Mutations at the interface of a nanobody and a Microbispora peptidase

The target was a peptidase from Microbispora: MVITAGHCVKLNGAFHANWVFVPGYDQGNRPNGTWPATTLLTTAQWNSGENMNYDVAAAVVAPQGGKSLTDVVGGQGVAFNQPRGRQTYAFGYPAGGPYDGSRLVYCSGRTFDDYLSSQDQGLSCGMTGGASGGPWFVNFSESTGGGMLNSVNSFKYNFASYWMFGPYFGPEAEAVYNTAQNAALT

The starting nanobody, numbered sequentially along its chain, was: EVQLVESGGGLVQPGGSLRLSCAASGRTFSKYSFGWFRQAPGQEREFVALIRYDGSRTDYSDSAKGRFTISRDNAKNTVYLQMNSLKPEDTGVYFCAAIRLRGKVNEYWGQGTQVTVSS

Here is the predicted structure of the unmutated complex.
Amino acid sequence: MVITAGHCVKLNGAFHANWVFVPGYDQGNRPNGTWPATTLLTTAQWNSGENMNYDVAAAVVAPQGGKSLTDVVGGQGVAFNQPRGRQTYAFGYPAGGPYDGSRLVYCSGRTFDDYLSSQDQGLSCGMTGGASGGPWFVNFSESTGGGMLNSVNSFKYNFASYWMFGPYFGPEAEAVYNTAQNAALT
Amino acid sequence: EVQLVESGGGLVQPGGSLRLSCAASGRTFSKYSFGWFRQAPGQEREFVALIRYDGSRTDYSDSAKGRFTISRDNAKNTVYLQMNSLKPEDTGVYFCAAIRLRGKVNEYWGQGTQVTVSS
């Protein structure tokens, strides 16, 4: 499965059609091919009201050539119900200036609570539009590239371009993950 | 959507006080967080104060702390900025902003009210 933001699979009451994942994308290169989703899942709260506290989704992808996506590119662990305020790495392909959407970019730092309008976590991060759904890792190792997925890029306040916000991975996100994992086994 | 109208600006002497008001037109006032921002000529708009939608938290810029107080009155659909001990550096246009998260970040801005601090 691929974990992303809820708004990346459903927005304005409509699920997106023809959703695909392109692992290892770099400047137009697709070294691991293109993986269409067979199932798109989001939290009940995003599905019913597009609640920004629960902007989380999963895309189930079918095997290709008898291999799963994980068999081809590996996977990362996922962490739910964790303490807030942890050292975090966030990744994405921002496309708004100064970026052009073609390169992987990251931010890192300790997260903080959104005190203004959501229950999400904030991160010092200047990534722009196009980074949505990019992963947040705790326990990230720069030497191995391994970590535990703990959030995704969700939104920025227009007045604070230097902050990125991501949903807290609580029981609601865990329910999406479990449903998507069971769908992938069938 | 929400419309915002600021008032209470004017000319005041250094050390004086002003109370700014932000009247919100809308049936969902209690769902919005609010902020005050200011802009001097030739400068970028800067943060002054914020109040959370449920009133549970306020925050202030370093220049506003200890002198300015943000408050909200849900019964009157109005946000206030009490400004005390005013300095010439506080001169500018003061804007109210309403912020709500629903599907996306929804930010609405007033047209501003002029504050001038001079002798």

Every structure and outcome here comes from computation, not from laboratory measurement.

The first mutant, V105Q, replaced a CDR3 valine that rested on target F155 and Y157. It was predicted to bind worse than the starting design, which remained the parent. No reliable pose emerged, but a polar amide probably suited these aromatic rings less well than valine did.

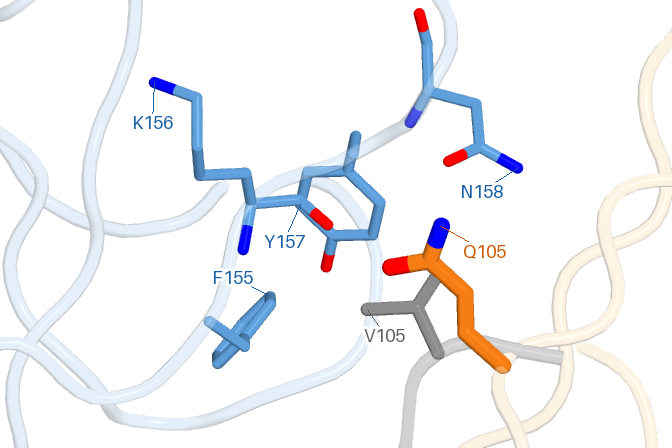
V105Q beside target F155 and Y157, with the old side chain gray, the new one orange and target residues blue. Each close-up shows one of several predicted models, with close polar atoms joined by dashes; the text follows the consensus of the predictions, so the two can differ.

The next mutant combined D59P, L101I, R102F and V105A. Binder D59 had hydrogen-bonded to target Y115, and L101 had nestled among target M52, S117, S118, F155 and Y157. Binder R102 had grazed target G49, E50 and M52, while V105 lay on its aromatic pair. The set was computed to be unfavorable. Without a dependable pose, no single cause could be identified.

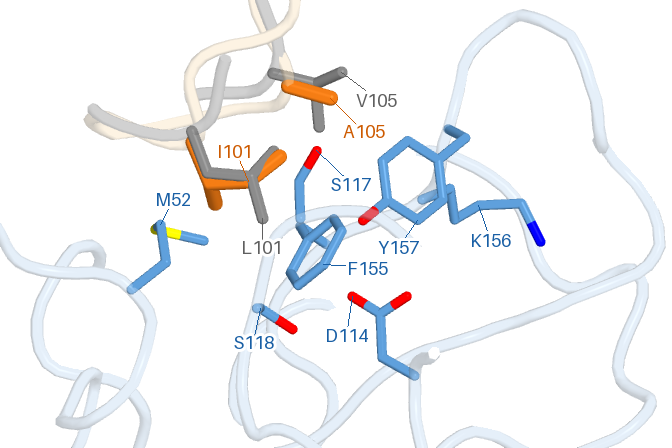
L101I and V105A near target M52, S117, F155 and Y157.

R57M and D59S altered two CDR2 residues that leaned on target Y115. The pair outperformed the parent in silico and was carried forward. Binder M57 kept that contact, and S59 hydrogen-bonded to the tyrosine's backbone. Elsewhere, binder F47 reached target L116 as S33 left it, and binder R102 bonded to the backbone of target G49. Neutral side chains may have suited the tyrosine's surroundings, though neither mutation was tested alone.

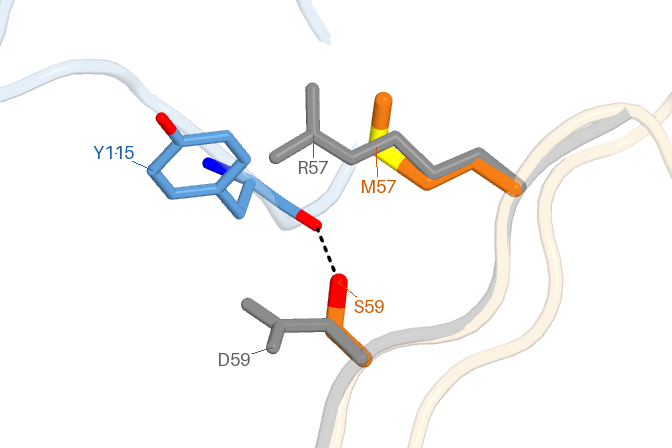
D59S and R57M at target Y115, with the old binder overlaid on the new pose.

G103R changed a CDR3 glycine joined to target E50 by a backbone-to-backbone hydrogen bond. The mutation was predicted to weaken binding. Arginine lay against E50, but that bond disappeared, as did those from binder S59 and R102. Glycine probably allowed a loop shape worth more than a positive charge beside the glutamate.

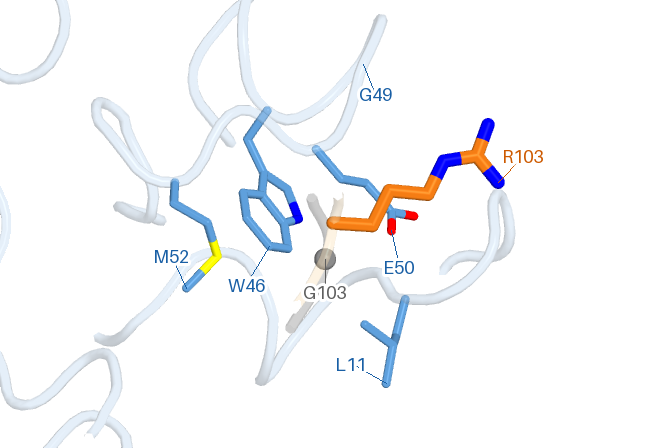
G103R near target W46, G49, E50 and M52.

I99P, L101T, G103R and K104A came together in CDR3. Binder I99 had touched target Y157, L101 had filled its niche, G103 had bonded to target E50, and K104 had brushed target M52. This mutant underperformed badly in silico and could not be placed with confidence. Lost nonpolar contact and a distorted loop were both plausible causes.

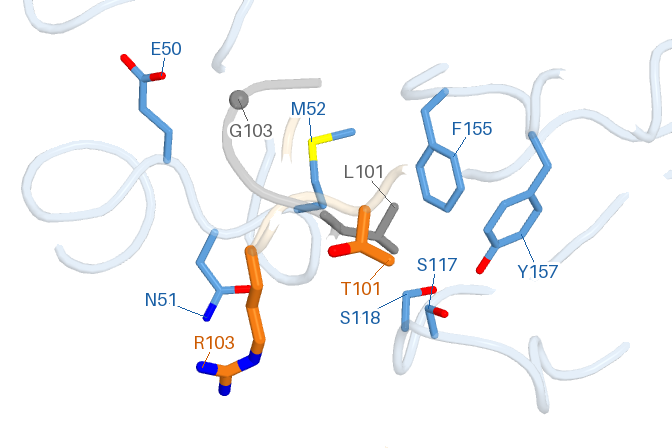
L101T and G103R overlaid on the parent's pose, near target E50, M52 and F155.

R102K exchanged the arginine bonded to the backbone of target G49 for another cation. The change was computed to be neutral and was not kept. Lysine only skimmed target G49, E50 and M52, suggesting that the hydrogen bond was dispensable.

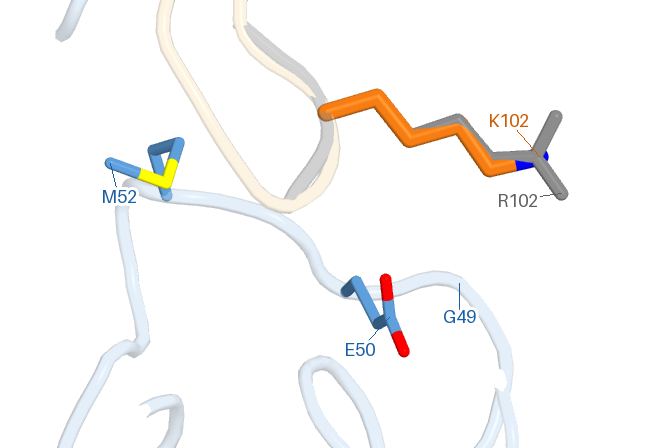
R102K beside target G49, E50 and M52.

I99F put a ring in place of the isoleucine touching target Y157. Predicted to bind better, this mutant became the parent. Phenylalanine reached both Y157 and F159 of the target, and binder E107 gained a hydrogen bond to the F159 backbone. The broader side chain likely covered this aromatic patch more fully.

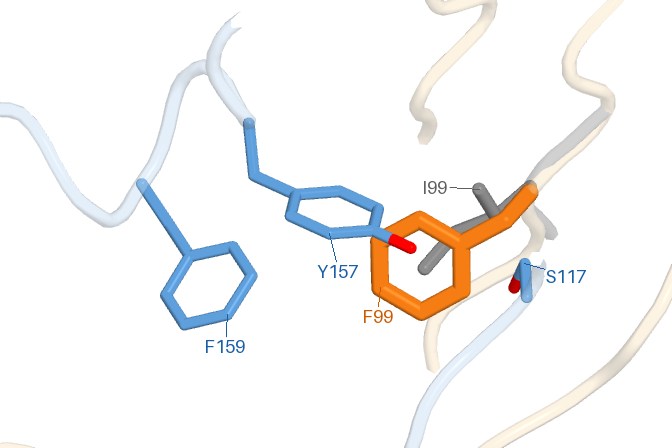
I99F with target S117, Y157 and F159.

Another mutant carried F99R, L101Y, R102D and V105A. Binder F99, L101 and V105 had together covered target F155, Y157 and F159, while R102 met target G49 and E50. The combination was computed to be strongly unfavorable and gave no trustworthy pose. Adding charge and resizing the side chains facing an aromatic surface probably spoiled the fit.

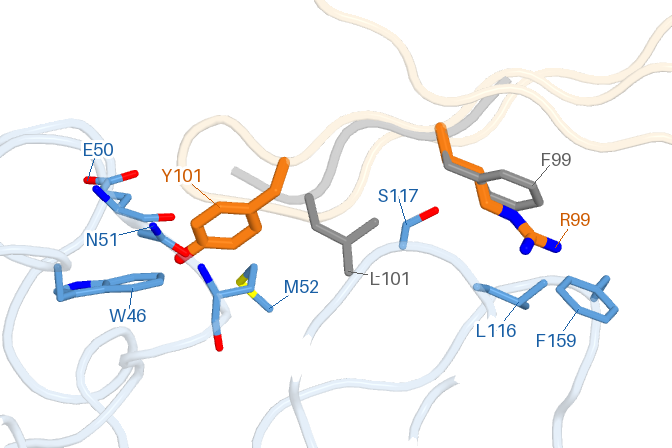
L101Y and F99R overlaid on the parent's pose, near target M52, L116 and F159.

S33E, F99L, L101S and R102K changed a CDR1 serine in light contact with target S117, two nonpolar contacts with target Y157, and the arginine at target G49. Binding was predicted to weaken greatly, and the pose was uncertain. Since R102K alone had been neutral, the other mutations were likelier causes.

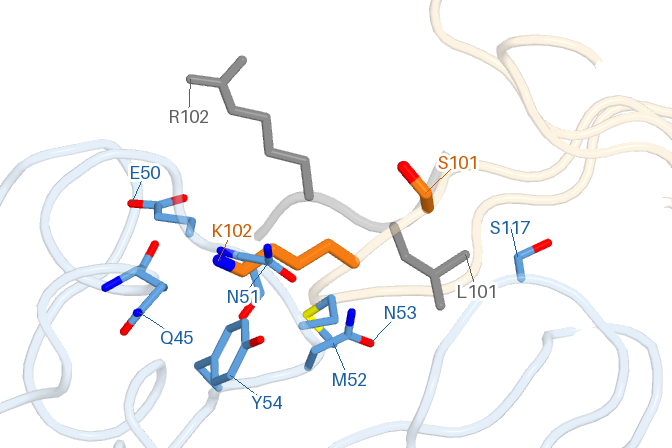
L101S and R102K overlaid on the parent's pose, near target E50, M52 and S117.

S33P and R102N replaced the same serine near target S117 and arginine at target G49. The pair fell far short of the parent in silico, with no settled pose. Proline may have strained the binder's backbone, although its effect could not be separated from the asparagine's.

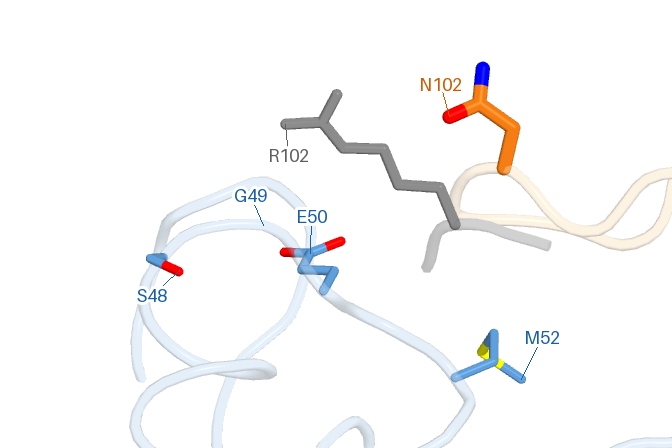
R102N beside target G49, E50 and M52.

R52P removed a CDR2 arginine that only brushed target L116 and Q119. The mutant was predicted to bind worse. Proline made no lasting contact, and binder S59 lost its bond to the backbone of target Y115, hinting at a disturbed CDR2 shape.

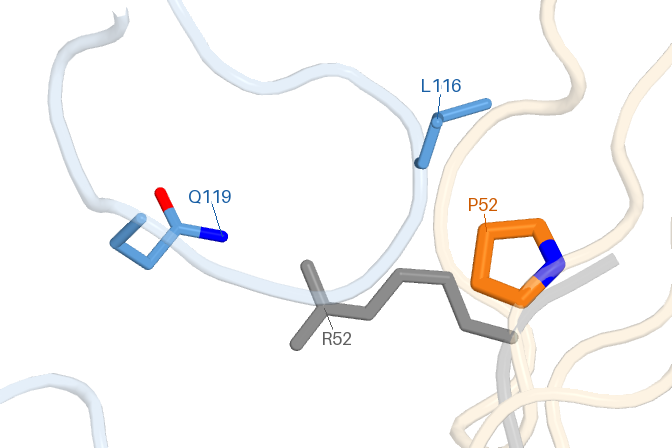
R52P near target L116 and Q119.

L101F enlarged the leucine seated among target M52, S117, S118, F155 and Y157. This single mutation was computed to be highly unfavorable. No reliable pose showed why, but the niche was probably too tight for a rigid ring, however hydrophobic.

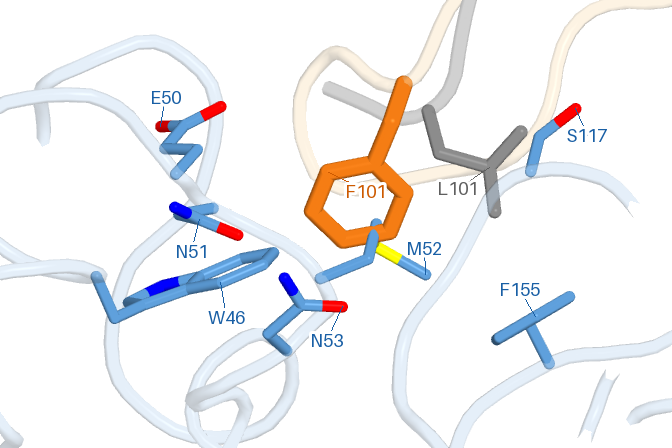
L101F overlaid on the parent's pose, near target M52, S117 and F155.

L50M, R52E, G103P and E107L spanned CDR2 and CDR3. Binder L50 and, faintly, R52 had touched target L116; G103 had bonded to the target backbone at E50, and E107 at N158 and F159. The mutant was predicted to bind much worse, and its placement was unresolved. Lost hydrogen bonds may have contributed, since proline has no backbone NH and leucine has no polar side chain.

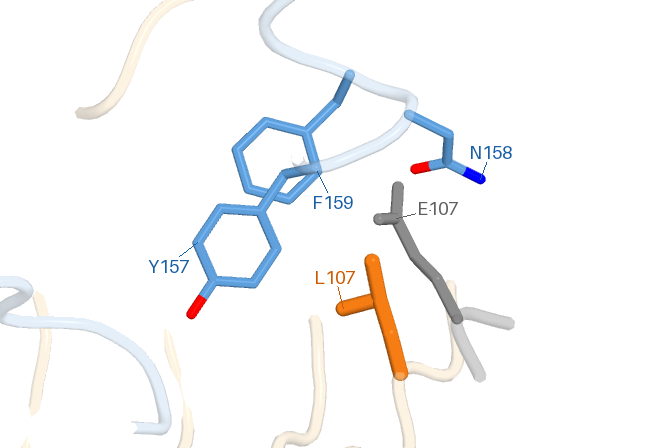
E107L beside target Y157, N158 and F159.

Y53E, S59Y, R102K and N106Y were introduced together. Binder Y53 and N106 had made no steady contact, whereas S59 and R102 had bonded to the target backbone at Y115 and G49. This mutant far outperformed the parent in silico and replaced it. Binder Y59 lay against target Y115, K102 only grazed the target, and E53 and Y106 made no lasting contact. Binder R52 settled onto target L116 and S117, and S33 regained its bond to the L116 backbone, although binder F47 left L116 and L101 left target Y157. The tyrosine pairing and closer CDR2 fit may have helped, but no one mutation could be credited.

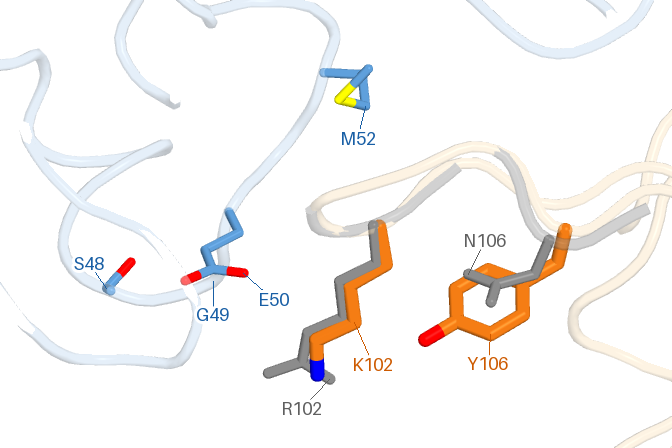
R102K and N106Y, shown with target G49, E50 and M52.

L50F and R52P followed. Binder L50 had rested on target L116, and R52 in this parent hydrogen-bonded to the backbone of target D114, Y115 and S118. The pair was predicted to weaken binding sharply. Phenylalanine touched both Y115 and L116, but proline held no steady contact. Losing arginine's several hydrogen-bond donors probably outweighed any added nonpolar contact.

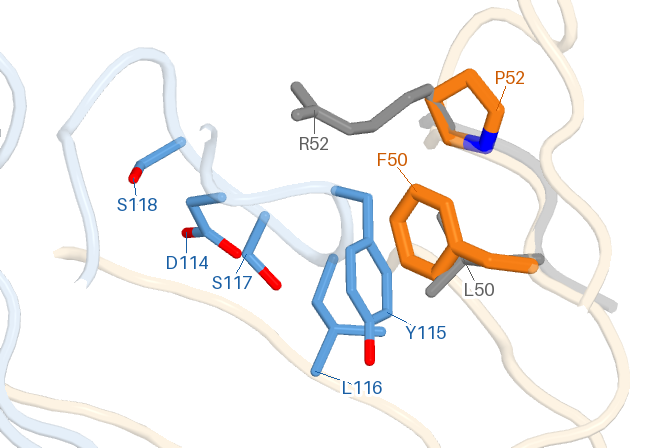
R52P and L50F along the target loop from D114 to S118.

L101N and V105Y replaced two aliphatic residues that shared target F155. The result was computed to be very unfavorable. Asparagine still touched target M52 and F155 and hydrogen-bonded to S117, while tyrosine kept target Y157 but lost F155. The new polar bond apparently could not make up for a snug nonpolar fit.

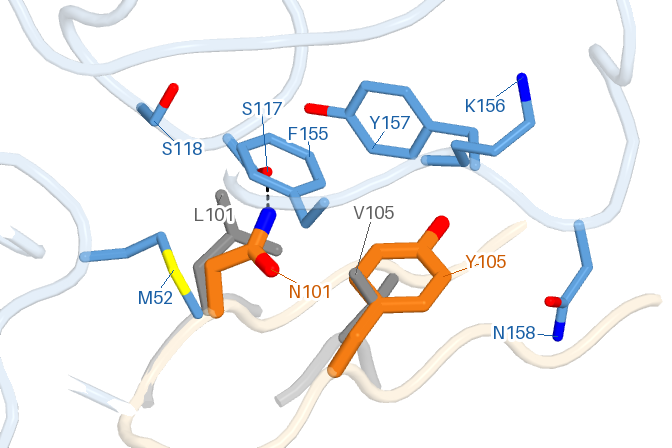
L101N and V105Y among target M52, S117, F155 and Y157.

V105F changed only the valine lying on target F155 and Y157. It underperformed by a wide margin in silico. The ring retained just Y157, and binder R52 lost its hold on target L116 and S118. The extra bulk may have shifted the binder enough to loosen CDR2.

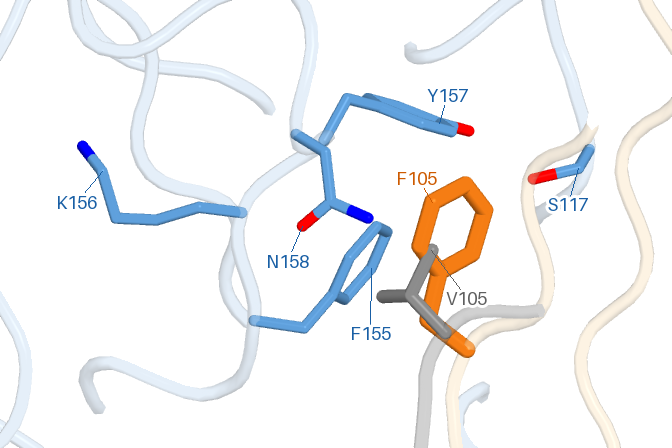
V105F near target S117, F155 and Y157.

Y59K, F99Q, G103F and E107G altered the binder rings on target Y115 and on target L116, Y157 and F159, along with the residues bonded to the target backbone at E50, N158 and F159. The mutant was predicted to bind far worse. It had no credible pose, probably because several anchors were removed at once.

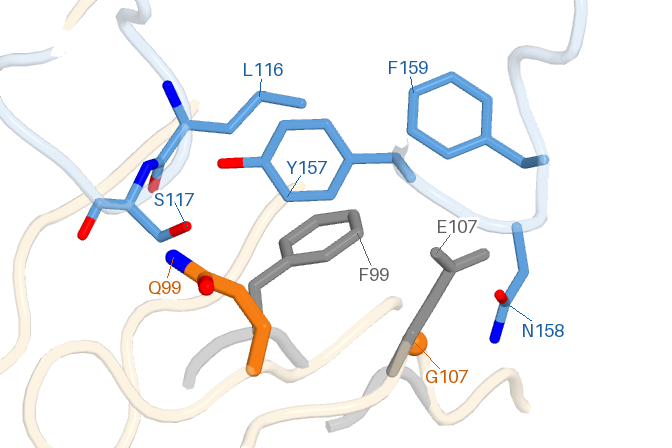
F99Q and E107G overlaid on the parent's pose, near target L116, Y157, N158 and F159.

The best design carried Y53E, R57M, D59Y, I99F, R102K and N106Y relative to the start. It had a confidently modelled interface and was predicted to bind far better than the starting nanobody. Its sequence was: EVQLVESGGGLVQPGGSLRLSCAASGRTFSKYSFGWFRQAPGQEREFVALIREDGSMTYYSDSAKGRFTISRDNAKNTVYLQMNSLKPEDTGVYFCAAFRLKGKVYEYWGQGTQVTVSS

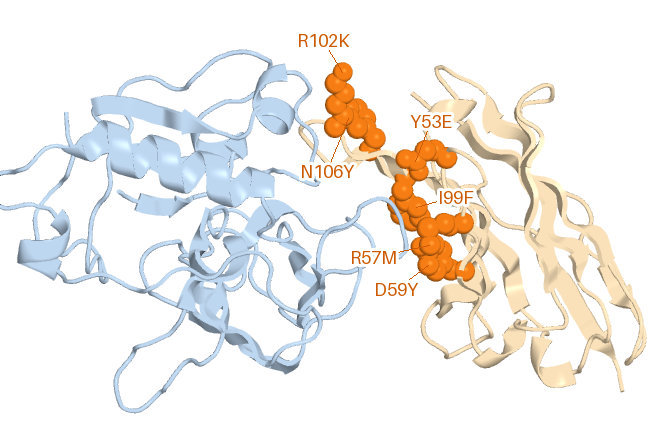
The final complex, with the target pale blue, the binder pale orange and side chains that differ from the start as orange spheres.

The predictions favored a binder that met target F155, Y157 and F159 with nonpolar side chains of closely matched size: phenylalanine at binder position 99, leucine at 101 and valine at 105, supported by framework F37 and W109. Against the target loop from D114 to S118, the favored design offered L50 and Y59 for nonpolar contact, and R52 and S33 for hydrogen bonds to the backbone. Binder G103 and E107 secured the target backbone at E50 and at N158 and F159, while position 102 accepted either arginine or lysine. The predictions argued against aromatic or polar replacements at binder positions 101 and 105, a bulky residue at 103, and proline at 52.